Engineer: The target, a MoaD/ThiS family protein from Candidatus Verstraetearchaeota, reads MRVKVSYLSILRDATGVKEEEIQLEEGSTVEDLIGFLIEKYGEKVRRLLTDSEIEQGIMITLDGVLLSKADMKNPISDGSEVLIGLPPFGG

The starting minibinder reads NPNRPPSPTFLRLFESLVRIVKEEGPSNDEAERKLRELLEKFGMTVEEFADDLARFARHNGYSERQAELILQFQGEDVIMIGIAIAKNVARRQ

This is the structural model for those sequences.
Amino acid sequence: MRVKVSYLSILRDATGVKEEEIQLEEGSTVEDLIGFLIEKYGEKVRRLLTDSEIEQGIMITLDGVLLSKADMKNPISDGSEVLIGLPPFGG
Amino acid sequence: NPNRPPSPTFLRLFESLVRIVKEEGPSNDEAERKLRELLEKFGMTVEEFADDLARFARHNGYSERQAELILQFQGEDVIMIGIAIAKNVARRQ
């Protein structure tokens, strides 16, 4: 299953790429994608993507739908687009 | 007032963006360029666009927290959020 992930500014800096295609097992959820990204990019991304910040500081869209914490167990479709980002520091 | 509807200017601009996304299927880079052109054409700043995008989200079934989160982003980030929402609207038409 192929998913295109796009990163907003802070997360773009942490991953080093603007967007990428991720291969996931069929039936994977948004939560599974987050776990994959934490595994791939390590501690810096883990701190940015902690579960407690999804409702207060993390923007996630799945096919253009803004997600809440309750939506994290929603399945992803083949060819879906996910946008993930955090507001910039300082300000 | 956060309960105000989006401005008429925003609605015309966003309708154009949705149409472009639906009919042309642009890449994210192409969509960003098109949206920046629309902002210039309609005389709307990225900041004004963000304010109205948040109002649009409130009037289209998103929670107050989700709409407020949009307002915490700036510049290219807001552009990309707007494009994502426009793609969703385009799919529903």
């Amino acid at each position: 299953m192929r998913v295109k992930v796009s990163y907003l500014s802070i997360l773009r800096d942490a991953t080093g790429v603007k967007e990428e295609e991720i291969q996931l097992e069929e039936g994977s959820t948004v939560e599974d994608l987050i776990g994959f990204l934490i595994e791939k990019y390590g501690e810096k991304v883990r701190r940015l993507l902690t579960d407690s910040e999804i409702e207060q500081g993390i923007m996630i869209t799945l096919d253009g739908v803004l997600l809440s914490k309750a939506d994290m167990k929603n399945p992803i479709s083949d060819g879906s687009e996910v946008l993930i980002g955090l507001p910039p520091f300082g300000g | 007032n956060p309960n105000r509807p989006p401005s008429p200017t925003f609605l015309r601009l966003f309708e154009s963006l949705v149409r472009i996304v639906k009919e042309e299927g642009p890449s994210n880079d192409e969509a960003e360029r098109k949206l920046r052109e629309l902002l210039e054409k309609f005389g709307m700043t990225v900041e004004e666009f963000a304010d109205d995008l948040a109002r649009f989200a409130r009037h289209n079934g998103y929670s107050e927290r989700q709409a407020e989160l949009i307002l915490q982003f700036q510049g290219e980030d807001v552009i990309m959020i707007g494009i994502a929402i426009a793609k969703n609207v385009a799919r529903r038409q």

Where do they meet?

Analyst: The structures and binding outcomes here are all computed, not measured. Binder helices 4 and 5, with the loop between them, cover a largely nonpolar target surface around L8, M59, L66 and P87. Polar target residues flank it, including S9, R12, K18, E19, D63 and E81. The starting design is our initial incumbent, the best so far, which each variant modifies and is compared with.

Engineer: True or false: Q72->W/E76->M is predicted to favor binding over the incumbent.

Analyst: False; it strongly disfavors predicted binding. Tryptophan in binder helix 4 rests against target P87, as glutamine does. Methionine in helix 5, being uncharged, gives up glutamate's salt bridges to target R12 and K18. That is the likelier cause, though the edits aren't separated.

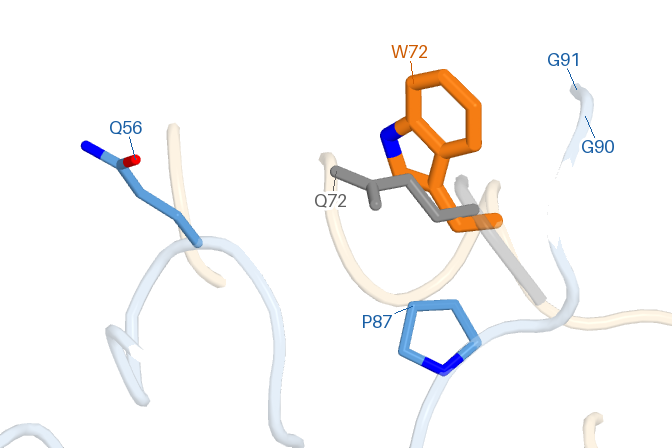
Q72->W near target Q56 and P87, with the old side chain gray, the new one orange and target residues blue. Only one of the repeated predictions is pictured each time, with dashes for its possible hydrogen bonds; only those that persist from model to model count as bonds in the text.

Engineer: Does F73->V hurt predicted binding?

Analyst: Yes, badly. The binder's loop phenylalanine lies against target L8, M59, G85, L86 and P87, while valine makes no lasting contact. Binder Q72, I85 and R91 lose contacts too, suggesting that the ring steadies the wider interface.

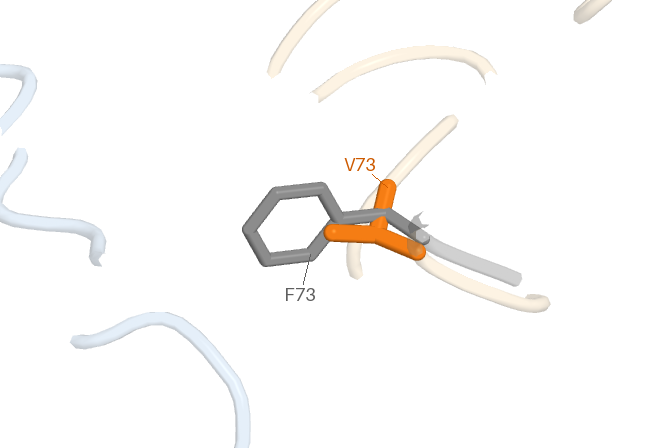
F73->V, with the old binder superimposed on the new pose and no target residues drawn.

Engineer: How's predicted binding affected by F73->R/D77->V?

Analyst: Very negatively. Arginine abandons most of the ring's nonpolar patch, touching target P87 and F89. Valine, in helix 5, loses aspartate's contact with target L8 and hydrogen bonds to S9. The binder shifts, and its helix 2 lets go of target K18 and E19. Either edit could be responsible.

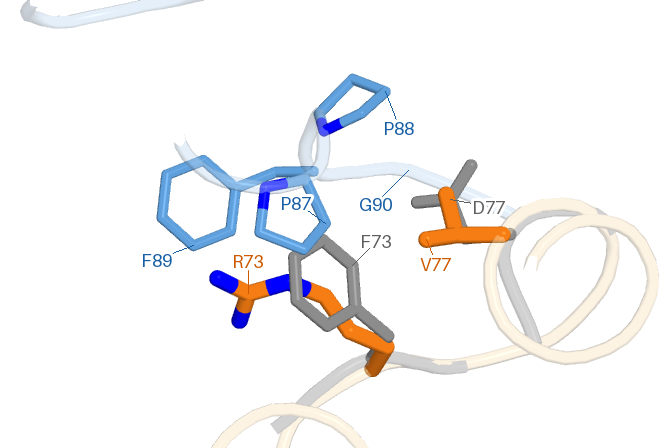
F73->R/D77->V near target P87, P88, F89 and G90, with the old binder superimposed on the new pose.

Engineer: How should D77->H rank against the incumbent in predicted binding?

Analyst: Below it. Histidine keeps the contact with target L8 and the hydrogen bond to S9's backbone, but not the one to its side chain. Binder E76 also loses target K18. A small acid may suit this spot near target R12 better than a mostly neutral ring.

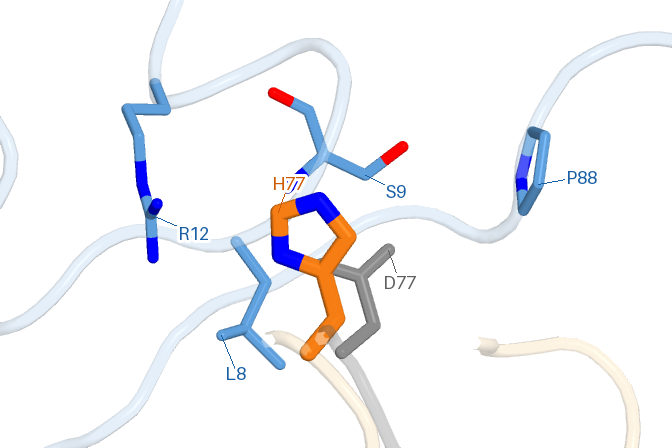
D77->H near target L8, S9, R12 and P88.

Engineer: True or false: L69->V/F73->D would favor binding in the predictions.

Analyst: False; it does far worse, and the binder can't be placed reliably. Leucine in helix 4 covers target G57 and M59 in the incumbent. Shortening it while putting a charge in place of phenylalanine plausibly leaves that nonpolar surface without a partner.

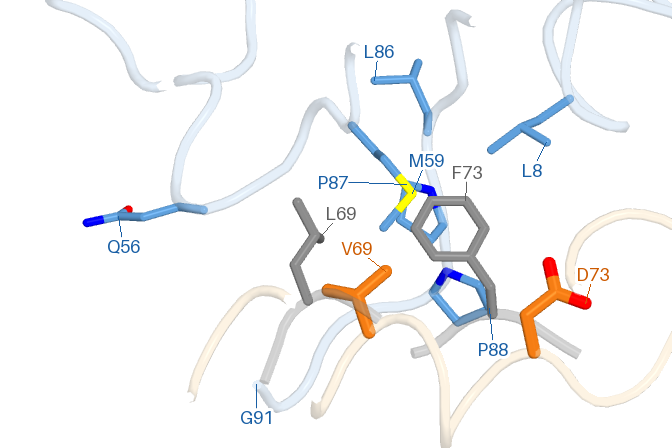
L69->V/F73->D near target L8, M59, L86 and P87.

Engineer: Is L69->F/Q72->F expected to hurt binding?

Analyst: No, predicted binding is essentially unchanged. Binder F69 keeps target G57 and M59 and adds I58 and P87, while binder F72 still meets P87. There seems to be room for rings here, but the added contact brings no clear gain.

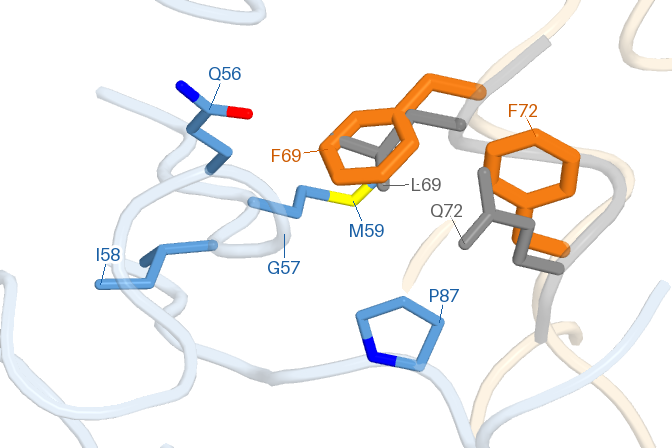
L69->F/Q72->F near target Q56, G57, I58, M59 and P87.

Engineer: How's modelled binding affected by Q66->L/K87->R?

Analyst: It isn't, really. Leucine in binder helix 4 still touches target L66 but can't make glutamine's hydrogen bond to its backbone. Arginine in helix 5 preserves lysine's charge and the salt bridge to target E81. Nearby gains and losses may roughly cancel.

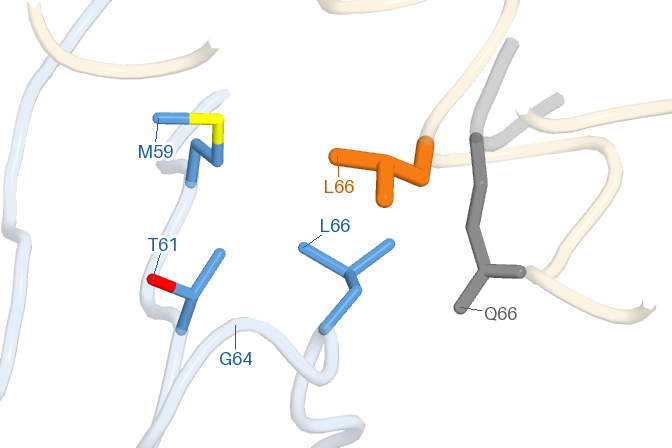
Q66->L near target M59, T61, G64 and L66, with the old binder superimposed on the new pose.

Engineer: Where should F73->I/R91->K rank in predicted binding?

Analyst: Far below the incumbent. Isoleucine only grazes target L8 and M59, and lysine in helix 5 loses arginine's hydrogen bond to the backbone of target D63. Both may contribute, but alongside the valine result, this suggests that being hydrophobic isn't enough at binder position 73.

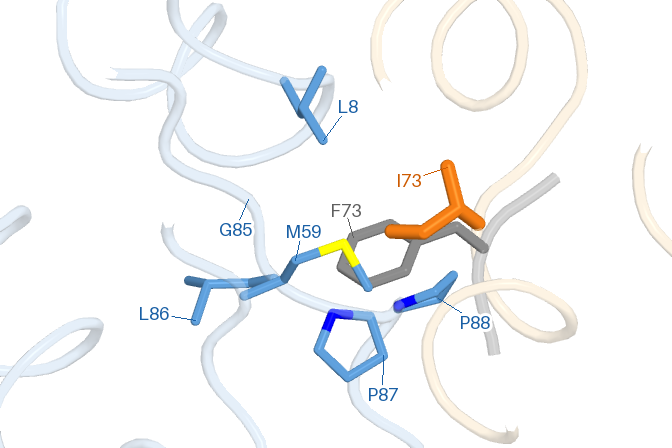
F73->I near target L8, M59, G85, L86 and P87.

Engineer: True or false: N3->G/Q72->M would favor predicted binding.

Analyst: True, and it becomes the incumbent, with both edits carried forward. Binder loop position 3 makes no stable target contact either way. Methionine keeps target P87 and adds Q56, although binder E32 and E76 lose their salt bridges to target K18. A flexible nonpolar chain may fit the proline well, but the glycine's share is unknown.

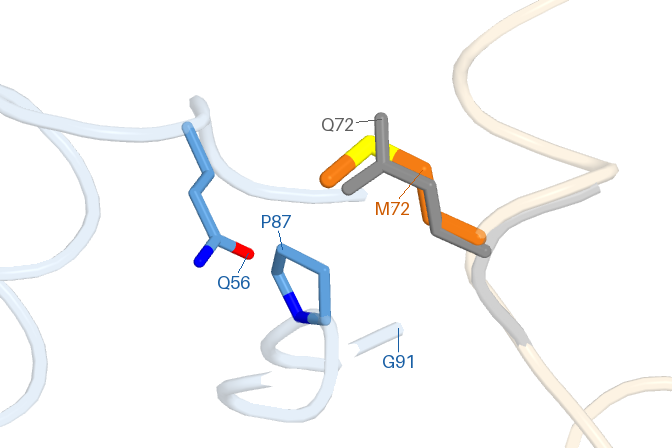
Q72->M near target Q56, P87 and G91.

Engineer: Does I81->M hurt modelled binding?

Analyst: Yes, severely. Both side chains, in binder helix 5, touch target L8 and M59. Elsewhere the salt bridges to target K18 return, while binder M72 loses target Q56 and hydrogen bonds to target S6 and S9 disappear. These contacts don't explain so large a drop; perhaps branched isoleucine fits more snugly.

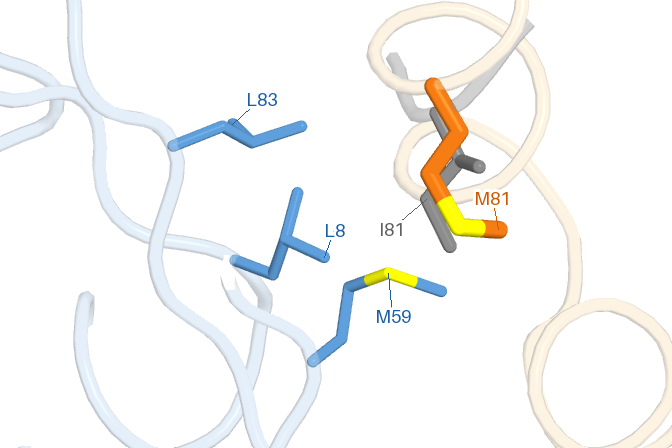
I81->M near target L8, M59 and L83.

Engineer: What does L69->T/R92->M do to predicted binding?

Analyst: It lowers it. Threonine still reaches target M59, but is smaller and more polar than leucine. Methionine, at the end of helix 5, loses arginine's faint touch on target V65, and binder N88 loses its hydrogen bond to target D63. Poorer coverage of M59 is a possible cause, unconfirmed by a single edit.

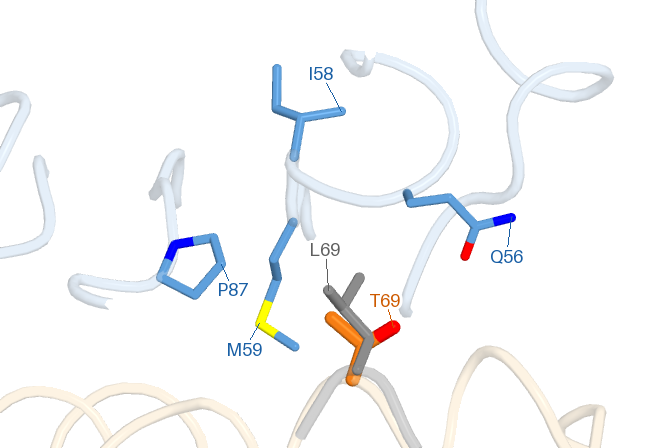
L69->T near target Q56, I58, M59 and P87.

Engineer: How should M72->K/D77->E rank against the incumbent in computed binding?

Analyst: Far below it. Lysine keeps target P87 and hydrogen-bonds to the backbone of Q56. Glutamate keeps target L8 and a hydrogen bond to S9, but loses the one to S9's backbone. The longer acid may fit poorly, or a charge may be unwelcome beside the proline.

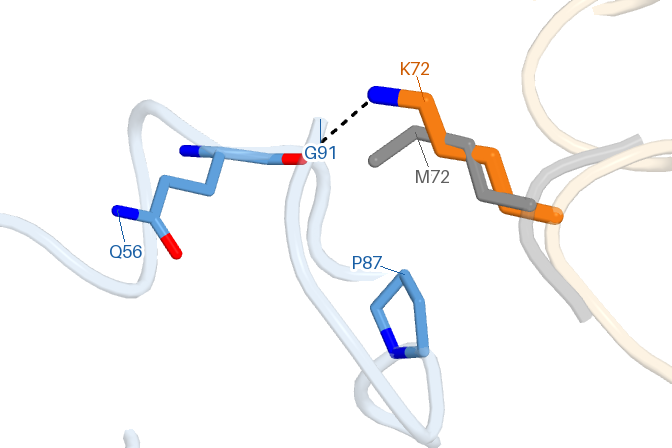
M72->K near target Q56, P87 and G91.

Engineer: True or false: Q66->Y is expected to favor binding.

Analyst: True, so tyrosine is carried forward in the new incumbent. Glutamine hydrogen-bonds to the backbone of target L66. Tyrosine spreads across target M59, T61, G64, V65 and L66 and bonds to G64's backbone instead. Binder R65 and L69 take over from Y62 and I70 against target L66. A broad ring with a polar tip seems to suit this mix of side chains and exposed backbone.

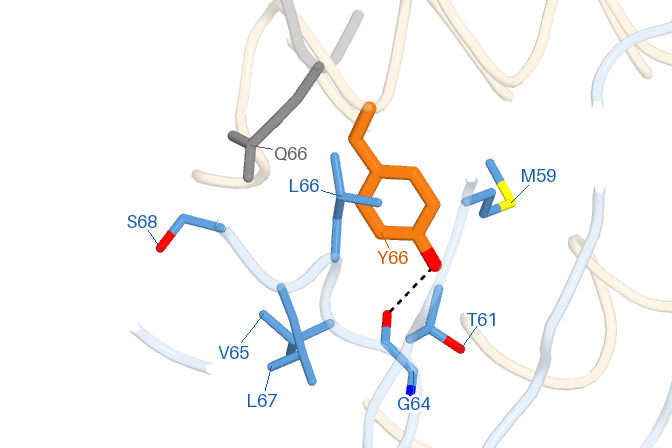
Q66->Y near target M59, T61, G64, V65 and L66.

Engineer: Does N28->Q hurt predicted binding?

Analyst: No, it stays about the same. Asparagine in binder helix 2 hydrogen-bonds to target E19, whereas the longer glutamine only brushes K18 and E19. That peripheral bond appears dispensable.

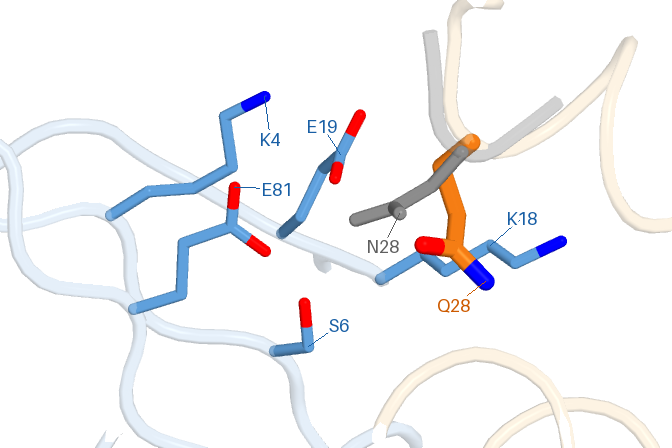
N28->Q near target K4, S6, K18, E19 and E81.

Engineer: How's computed binding affected by M72->W/A84->H?

Analyst: Hardly at all. Tryptophan meets target P87, as methionine does. In helix 5, alanine scarcely reaches target G64 and L83, while histidine lies against L83 and hydrogen-bonds to S6, for no net benefit. Tryptophan's acceptability here strengthens the suspicion that E76->M drives the earlier loss.

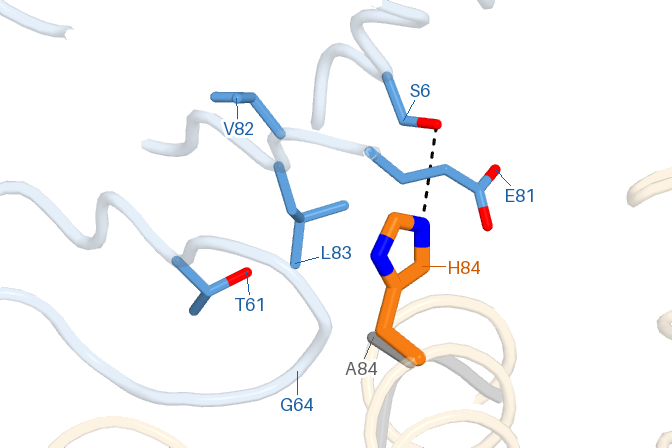
A84->H near target S6, T61, G64, E81 and L83.

Engineer: Where should I85->Q/R91->Y rank in modelled binding?

Analyst: Far below the incumbent. Neither new helix 5 residue holds a target contact. Isoleucine is only marginally in touch with target G64, but arginine has a salt bridge to D63 that tyrosine can't replace. Binder Y66 also loses target G64 and V65, so both charge pairing and local packing may suffer.

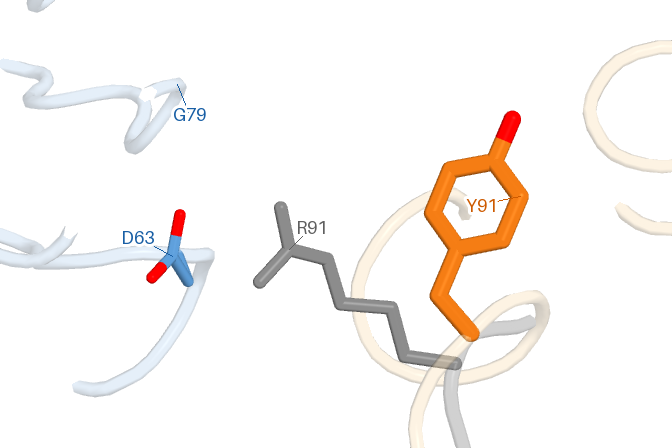
R91->Y near target D63 and G79.

Engineer: True or false: Y66->W/R91->H would improve predicted binding.

Analyst: False; it disfavors it. Tryptophan keeps target M59, T61, L66 and the hydrogen bond to G64's backbone, but no longer nestles against G64 and V65. Histidine loses target D63, and binder N88 loses target G64. Arginine's reach and charge may be missed, though the larger ring could share the blame.

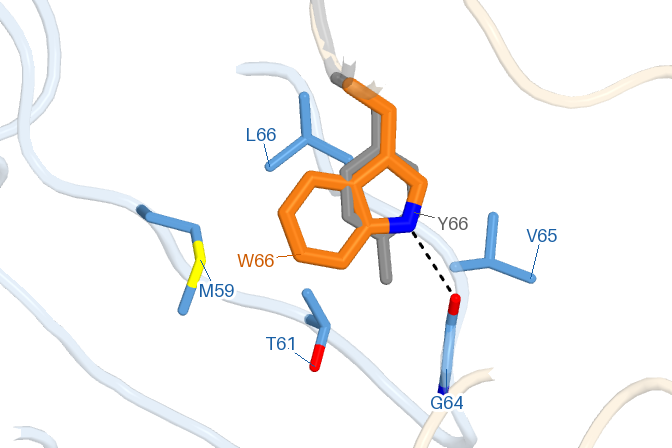
Y66->W near target M59, T61, G64, V65 and L66.

Engineer: Is E76->K/D77->N predicted to hurt binding?

Analyst: Yes, greatly, and no trustworthy binding arrangement emerges. Lysine puts a positive charge where glutamate pairs with target R12 and K18, and asparagine neutralizes the acid beside target S9. Repulsion is a reasonable inference, though there are no reliable new contacts to check.

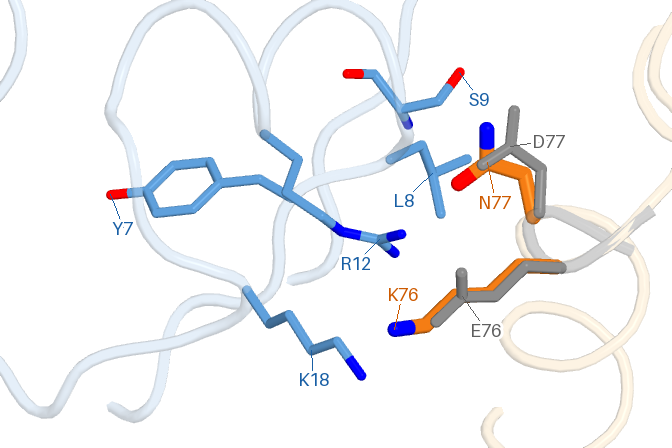
E76->K/D77->N near target L8, S9, R12 and K18, with the variant superimposed on the earlier design's pose.

Engineer: How's predicted binding affected by R65->K/K87->Y?

Analyst: Very negatively. Lysine in helix 4 touches target L66, as arginine does. Tyrosine, however, only skims target E81, giving up the salt bridge, and binder Y66 loses target M59. Since arginine is tolerated at binder position 87, lost charge is the likelier explanation, though it isn't isolated.

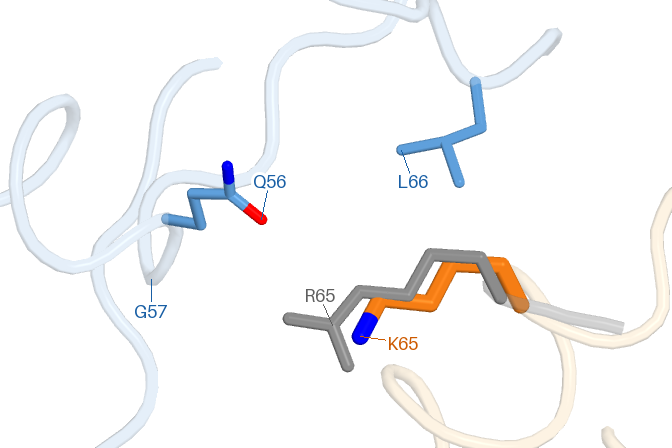
R65->K near target Q56, G57 and L66.

Engineer: Which design comes out best overall?

Analyst: The one carrying N3->G/Q66->Y/Q72->M. Its predicted binding is far better than the start's, with a confidently modelled interface. Its sequence is NPGRPPSPTFLRLFESLVRIVKEEGPSNDEAERKLRELLEKFGMTVEEFADDLARFARHNGYSERYAELILMFQGEDVIMIGIAIAKNVARRQ

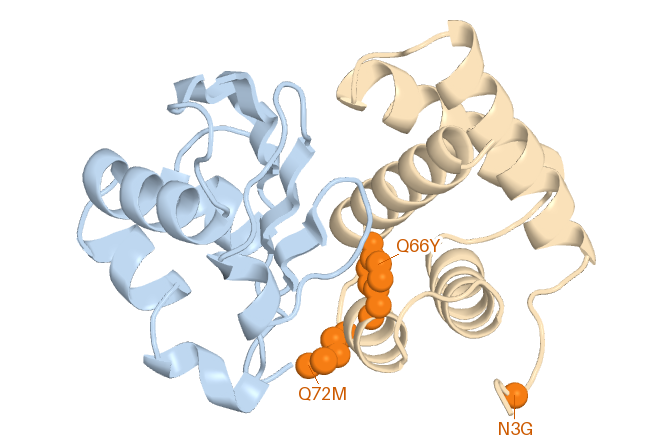
The whole final complex, with the target pale blue, the binder pale orange and side chains that differ from the start as orange spheres.

Engineer: So what does this target want from a binder?

Analyst: The predictions favor a well-fitted nonpolar center. Binder F73 covers target L8, M59 and G85 through P87, with binder I81 and L69 alongside. Tyrosine at binder position 66 extends that coverage and bonds to the backbone of target G64. Methionine is favored at binder position 72, beside target P87, and rings appear tolerable at binder positions 69 and 72.

Around that center, the predictions favor complementary charges: binder E76 facing target R12 and K18, the short acid D77 at target S9, a basic residue at binder position 87 for target E81, and binder R91 for target D63. Most of that evidence comes from paired edits, so it is less certain.

They argue against replacing binder F73, swapping I81 for methionine, removing or reversing those charges and, more tentatively, shrinking L69. Extra contacts alone don't guarantee better predicted binding, so preserve the central fit and the charge pairs before adding bulk.